A helix with acidic and hydrophobic side chains, the face of a neighbouring β-sheet, and loops that include a lysine-rich stretch near the C-terminus make up the surface this nanobody covers. The target is a RelE/ParE family toxin from a type II toxin-antitoxin system in Pseudomonadota.

Target: MIFIETPIFTEDVKELLSDEEYAEFQEYLADNPLAGDVIQQTGGLRKVRWSFQGKGKRGSVRIIYYYVTPASQIRLLLIYKKVFKMI

Starting nanobody: QLQLVESGGGLVQAGGSLRLSCTASGSSNYMGWFRQGPGKEREFVAVIWVSRGTTYYVDSVKGRFTISRDNAKNTLYLQMNSLKSEDTAVYYCAALVFDGDNLNIYWGKGTRVTVSS

Modelled complex:
């Protein structure tokens, strides 16, 4: 399984996950490339939720990716944390 | 609702250039372009991170297409150079807005690009 990151993803993953947490996520997604929910009308973009615990804190991130079946590639587009709406 | 209006599509000869515009009625976290060719599914083309200006392109358009944004006008652009017949599609502007756990995608109605030999 080959992982290809966008520049956007590369910068944001460093802010959101430790190297260890990111390696765990990559192993999970390599074993479960279809784990994310398909985003309709996008030609196969998927959103997956990844929960982690590190350094005494629990959190989760959302990753937007797509899986290129013929090439066994996962293209990691976006990573983000849940955003609260402010009223 | 966030509204998107595309313009700039048309008929162009292979090797030519065209610039698409998309004006948005509100803010978004990411903006991008998708396209749908005849008999094909809609596919990703390019995305820009609104706050940082960072961009990403699908391999088939890299080096030929440039996505950009005028923040003052809230307008997204796609400069398409060295056009090929394979680029013939309806091009859709998209705005990606995070709403808690959800990524909401708002779509424009599309603008047609036809590349002739």
């Amino acid at each position: 399984m080959i992982f290809i990151e966008t520049p956007i993803f590369t910068e944001d993953v460093k802010e959101l996950l430790s190297d260890e947490e990111y390696a765990e996520f990559q192993e999970y997604l390599a074993d479960n490339p279809l784990a994310g929910d398909v985003i309709q009308q996008t030609g196969g973009l998927r959103k997956v939720r990844w929960s982690f615990q590190g350094k005494g804190k629990r959190g989760s991130v959302r990753i937007i990716y797509y899986y290129v079946t013929p090439a066994s590639q996962i293209r990691l587009l976006l990573i983000y944390k849940k955003v609260f709406k402010m009223i | 609702q966030l509204q998107l209006v595309e313009s700039g599509g048309g008929l162009v000869q292979a090797g030519g250039s065209l610039r698409l515009s998309c004006t948005a009625s509100g803010s978004s976290n990411y903006m991008g372009w998708f396209r749908q060719g005849p008999g094909k599914e809609r596919e990703f083309v390019a995305v820009i991170w609104v706050s940082r200006g960072t961009t990403y392109y699908v391999d088939s358009v890299k080096g030929r297409f440039t996505i950009s944004r005028d923040n003052a006008k809230n307008t997204l652009y796609l400069q398409m150079n060295s056009l090929k017949s394979e680029d013939t599609a309806v091009y859709y502007c998209a705005a990606l807005v995070f709403d808690g756990d959800n990524l909401n995608i708002y779509w424009g109605k599309g603008t047609r690009v036809t590349v002739s030999s």

Residues are numbered sequentially along each chain, with no antibody numbering scheme. All structures are computed, and each effect on binding is a judgement from how a prediction model rates the interface, with nothing measured. Every variant is built on and compared with the best design so far, called the template.

The first substitution, Y56→N, lies just past the nanobody's CDR2 loop and is predicted to impair binding. The tyrosine rests against the target's T6, P7 and L77, whereas with asparagine the model cannot place the nanobody reliably. A small amide is probably a poor stand-in for that broad ring.

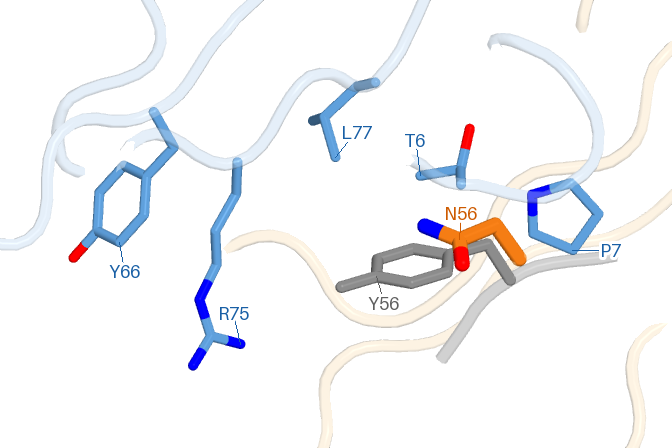
Y56→N near target T6, P7 and L77, with the old side chain gray, the new one orange and target residues blue. Only one of the repeated predictions is pictured each time, with dashes for its possible hydrogen bonds; the text follows the consensus of the predictions, so the two can differ.

Pairing Y56→L with I105→Q in CDR3 makes the modelled interaction weaker. In the template, I105 only grazes target I39 and T42. The variant has no dependable binding pose, so the loss of the ring cannot be separated from the polar change in CDR3.

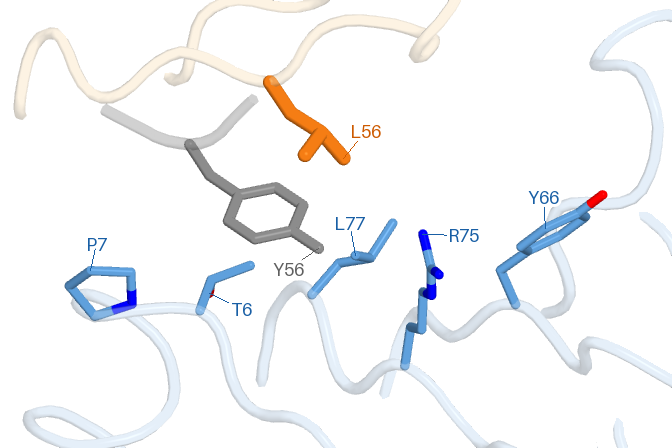
Y56→L beside target T6, P7 and L77.

Together, W49→S at the start of CDR2 and L96→A at the base of CDR3 are predicted to improve binding. W49 lies against target I8 and D12, while serine just brushes I8, and alanine gives up a marginal contact with target L78. Elsewhere, the nanobody's Y30 loses I8, but its R52 gains a salt bridge to E15, T54 meets E11 and L103 meets Y80. Less bulk may let the surfaces settle differently, though neither substitution can take sole credit. Both enter the template.

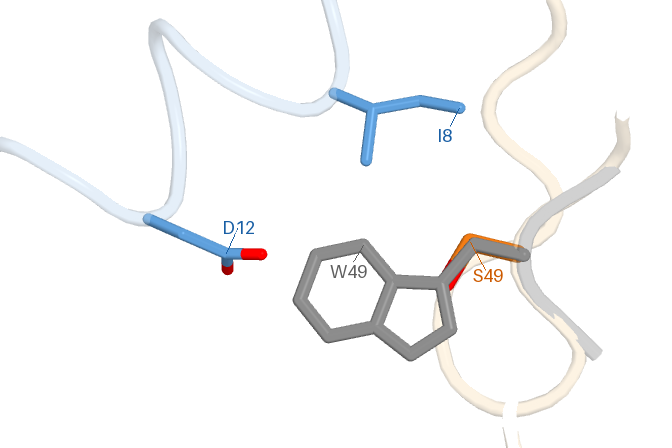
W49→S facing target I8 and D12.

With R52→Y in CDR2, predicted affinity falls. Arginine forms salt bridges with E11, D12 and E15 on the target helix. Tyrosine finds no lasting partner, and the nanobody's T54 loses its contact with E11 too. This acidic cluster appears to call for a positive charge.

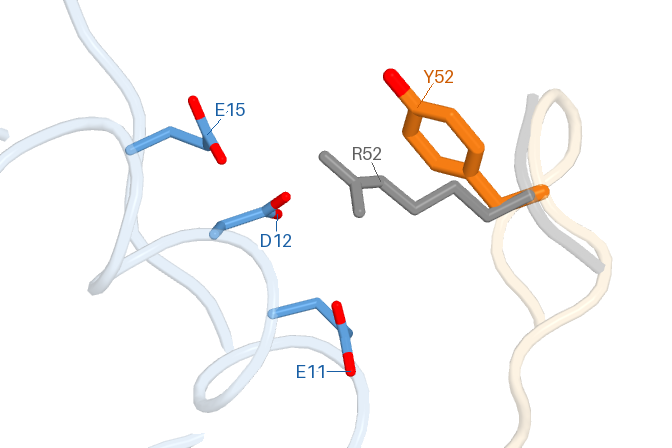
R52→Y alongside target E11, D12 and E15.

G100→S, in the middle of CDR3, leaves predicted binding about the same. Glycine's main-chain hydrogen bond to the backbone of target V83 gives way to light contact with K82 and V83. The nanobody's D101 picks up a salt bridge to K82, which may offset the loss. The template keeps glycine.

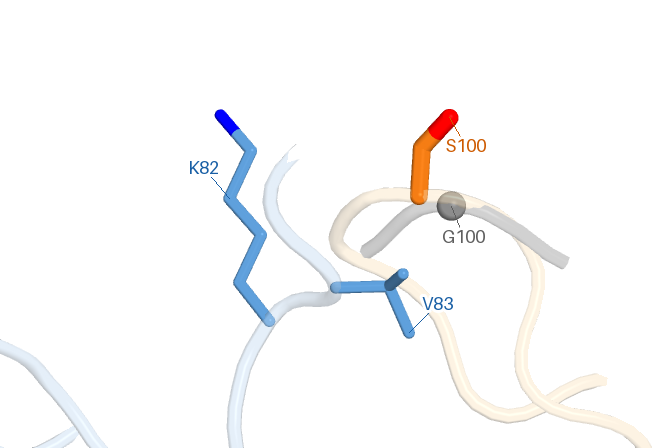
G100→S next to target K82 and V83.

The combination of Y56→M and G100→W is predicted to diminish binding sharply. The template's tyrosine covers target T6 and P7 and its glycine bonds to V83, but the variant yields no trustworthy pose. The missing ring, the added bulk in CDR3 or both could be responsible.

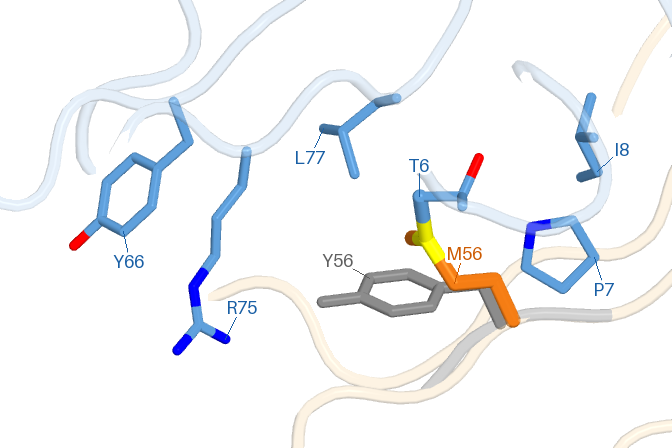
Y56→M near target T6, P7 and I8.

When S49→V accompanies R52→W, the modelled interaction gets much weaker. The template's serine only skims target I8, while its arginine engages the acidic cluster. Losing that charge is a plausible cause, given the tyrosine result, but the model settles on no clear arrangement and valine's share is unknown.

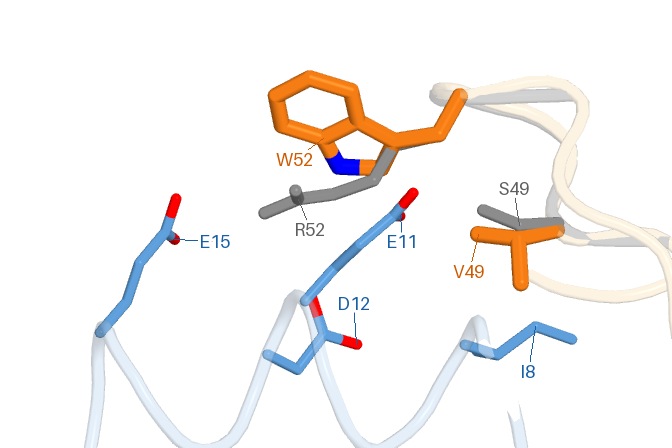
R52→W and S49→V laid onto the template's pose, with target I8, E11, D12 and E15.

Y56→K is expected to hurt binding badly. The packing against target T6 and P7 gives way to an uncertain placement of the whole nanobody. Lysine lacks a flat face to set against proline, and its charge may be unwelcome near target R75.

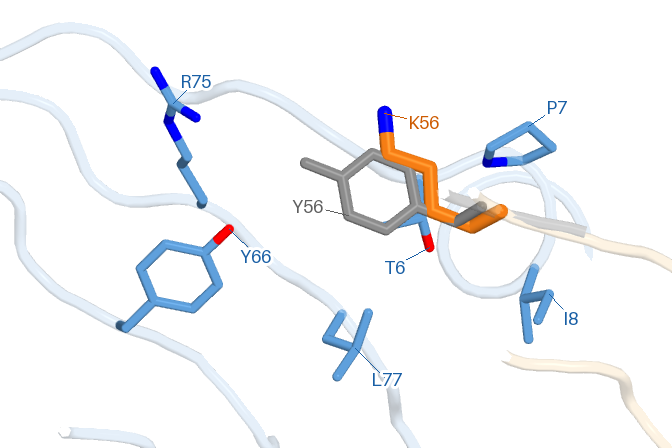
Y56→K among target T6, P7, Y66 and R75.

Predicted affinity falls when Y30→F in CDR1 is combined with D101→T in CDR3. Phenylalanine retains the tyrosine's contact with target L78. Aspartate forms a salt bridge with target R62 and leans on K82, whereas threonine offers only a backbone hydrogen bond to R62. The nanobody's R52 also loses its bridge to E11. Lost charge pairing is a likely explanation, though neither substitution is tested alone.

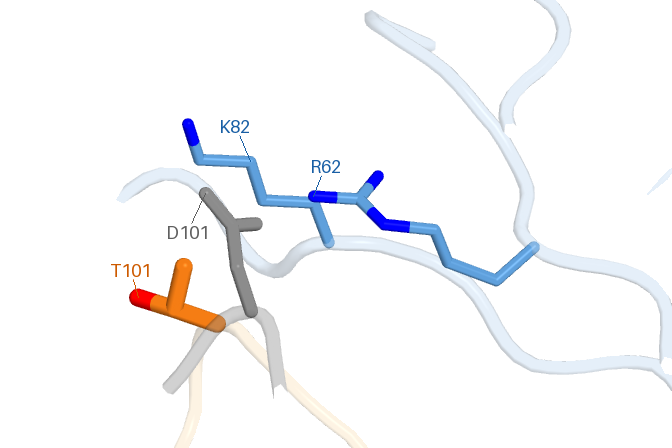
D101→T with target R62 and K82.

T55→I and Y56→N, neighbours at the end of CDR2, are together predicted to impair binding. Isoleucine stays at the fringe of target P7 and I8, as threonine does. Asparagine contacts target T6 and I8 and hydrogen-bonds to both, reaching I8 through its backbone. However, the packing on P7 is gone, as is that of the nanobody's R52 on E11. The new hydrogen bonds apparently do not repay those losses.

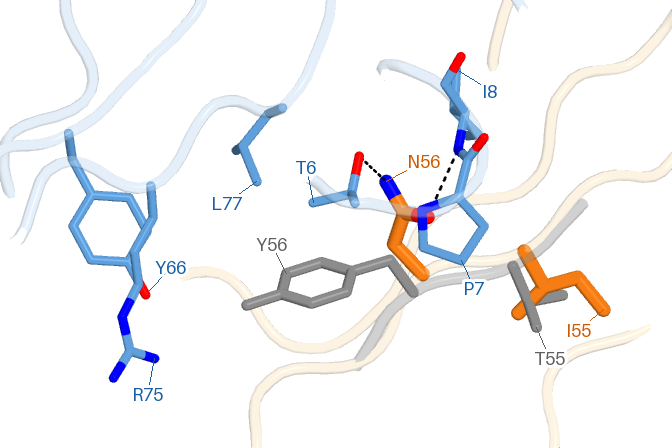
Y56→N and T55→I by target T6, P7 and I8.

Making Y30→W along with D101→E weakens the modelled interaction. Tryptophan keeps target L78 and adds Y80, while the nanobody's F44 gains Y66 and its F98 gains K81 and K82. Glutamate still touches target K82 but lacks aspartate's salt bridge to R62. That bridge may matter more than all the added packing.

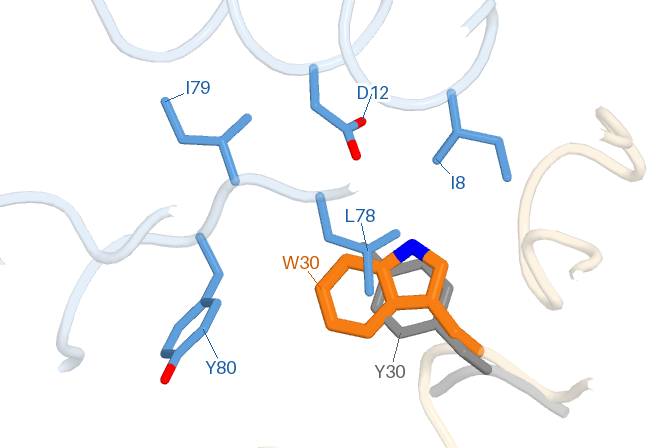
Y30→W near target I8, L78 and Y80.

F98→I in CDR3 is predicted to boost binding. Both side chains lie against target Y80 and V83, so the contacts do not explain the gain. A compact, branched side chain may simply fit this hydrophobic spot more comfortably. I98 joins S49 and A96 in the template.

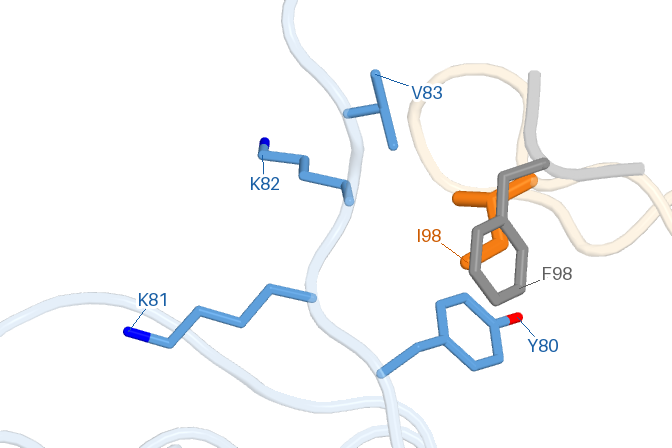
F98→I beside target Y80, K81, K82 and V83.

R52→Y combined with L103→I in CDR3 is expected to hurt. Isoleucine preserves leucine's packing on target I64 and Y80, along with the backbone hydrogen bond to Y80. Tyrosine replaces arginine's salt bridges with faint contact to target E11 and D12. Since R52→Y is unfavorable alone, it is the likelier cause.

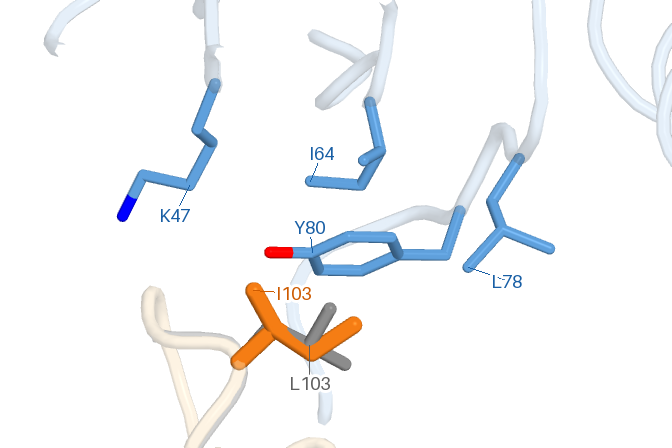
L103→I among target K47, I64, L78 and Y80.

With Y56→Q, predicted affinity falls steeply. Glutamine touches target T6 and P7 just as tyrosine does, so the contacts leave the drop unexplained. One reasonable inference is that an aromatic ring against proline supplies something a flexible polar chain cannot.

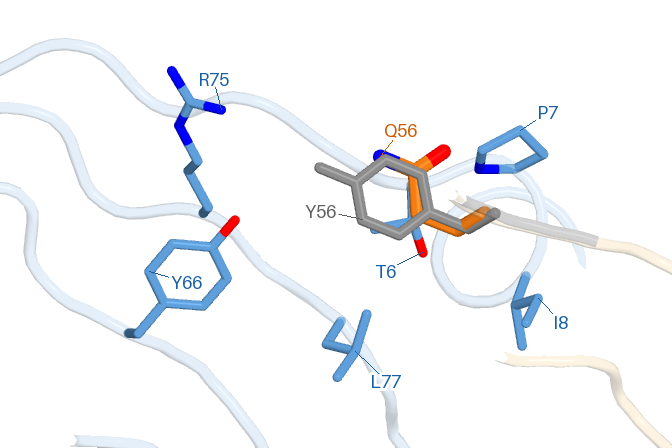
Y56→Q next to target T6, P7 and I8.

G100→D makes little difference to the modelled interaction. The backbone hydrogen bond to target V83 disappears, and aspartate comes only into glancing contact with K82, forming no salt bridge. As with serine, that hydrogen bond seems dispensable. The template is unchanged.

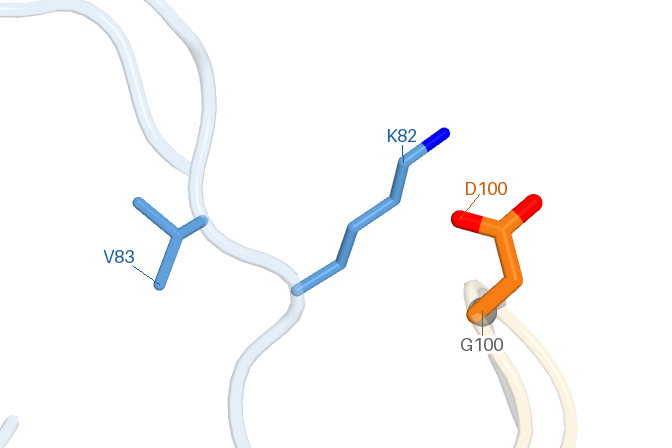
G100→D near target K82 and V83.

S49→K is predicted to improve binding. Where serine hardly reaches target I8, lysine lies against it and forms a salt bridge with D12. The nanobody gives up R52's packing on E11 and L103's backbone hydrogen bond to Y80. The original tryptophan also touches I8 and D12, so lysine's advantage probably comes from adding a complementary charge on a slender chain. K49 is carried forward.

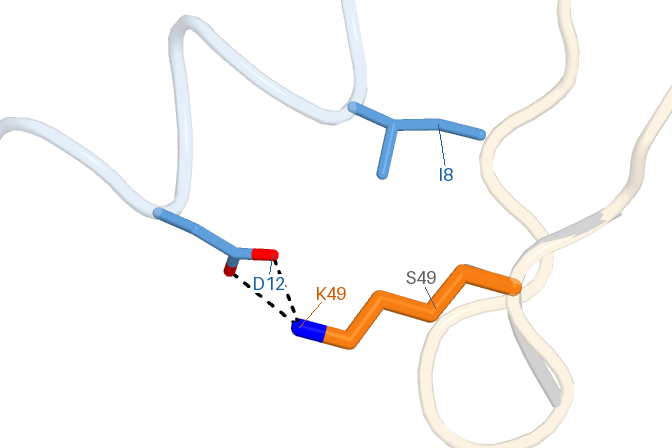
S49→K facing target I8 and D12.

Predicted affinity holds steady with G100→L. Leucine keeps the backbone hydrogen bond to target V83 and adds contact with F84. That residue is near the end of the target chain, where packing may be worth little. Glycine stays in the template.

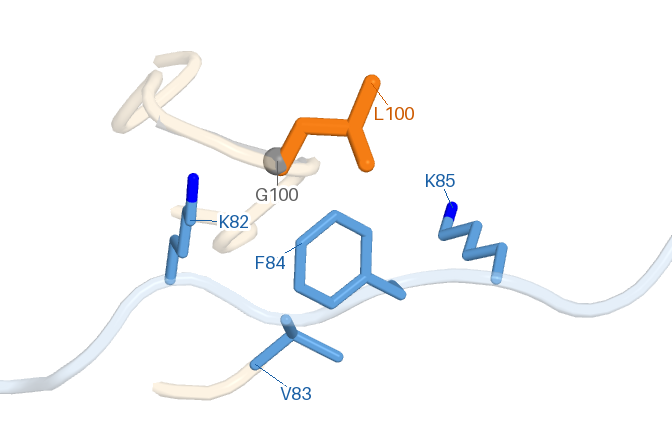
G100→L alongside target K82, V83, F84 and K85.

On its own, D101→E is expected neither to help nor to hurt, and it is not kept. Glutamate maintains the salt bridge to target R62, trading a backbone hydrogen bond to K47 for packing on R62 and K82. This suggests that its earlier pairing with Y30→W suffers from the tryptophan or from the combination, although the template differs between the two cases.

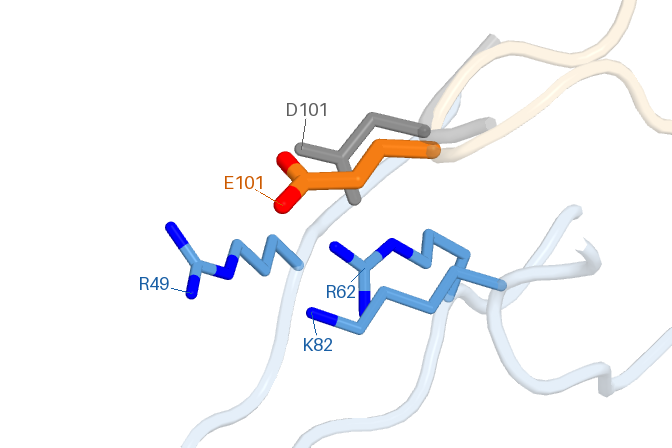
D101→E with target R49, R62 and K82.

The best design overall carries W49→K, L96→A and F98→I relative to the start. It is predicted to bind far better than the starting nanobody, and its modelled interface is moderately confident.

Final nanobody: QLQLVESGGGLVQAGGSLRLSCTASGSSNYMGWFRQGPGKEREFVAVIKVSRGTTYYVDSVKGRFTISRDNAKNTLYLQMNSLKSEDTAVYYCAAAVIDGDNLNIYWGKGTRVTVSS

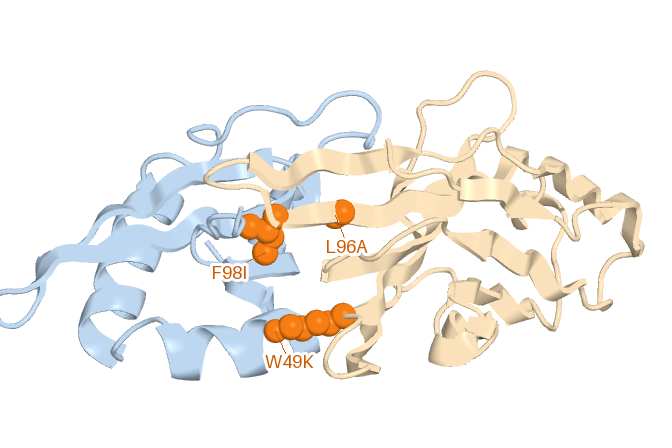
The final complex, with the target pale blue, the nanobody pale orange and the side chains that differ from the start as orange spheres.

Against this target, the predictions favor positive charge facing the acidic helix. The nanobody's K49 pairs with target D12 while covering I8, and its R52 pairs with E11 and E15, supported by a hydrogen bond from T54 to E11. They also favor tyrosine at nanobody position 56, over target T6 and P7. Every variant that replaces it fares worse, although no other aromatic residue is tried there.

In CDR3, the predictions favor aliphatic side chains around target Y80, with the nanobody's I98 also reaching V83 and its L103 reaching I64. Position 101 suits either acidic residue opposite target R62. Position 100 accepts serine, aspartate or leucine with no evident gain, and alanine at 96 is supported only as part of a pair. Framework contacts persist from start to finish but go untested: the nanobody's F34, R42 and W107 cover the target loop from Q41 to L45, and its D59 pairs with R75.

The changes to avoid, on these predictions, are an aromatic residue in place of nanobody R52, a polar or charged replacement for Y56, and combinations that cost position 101 its salt bridge. Extra bulk at nanobody positions 30 and 100 can add contacts without raising predicted affinity, so matching charge and shape looks more useful here than covering more surface.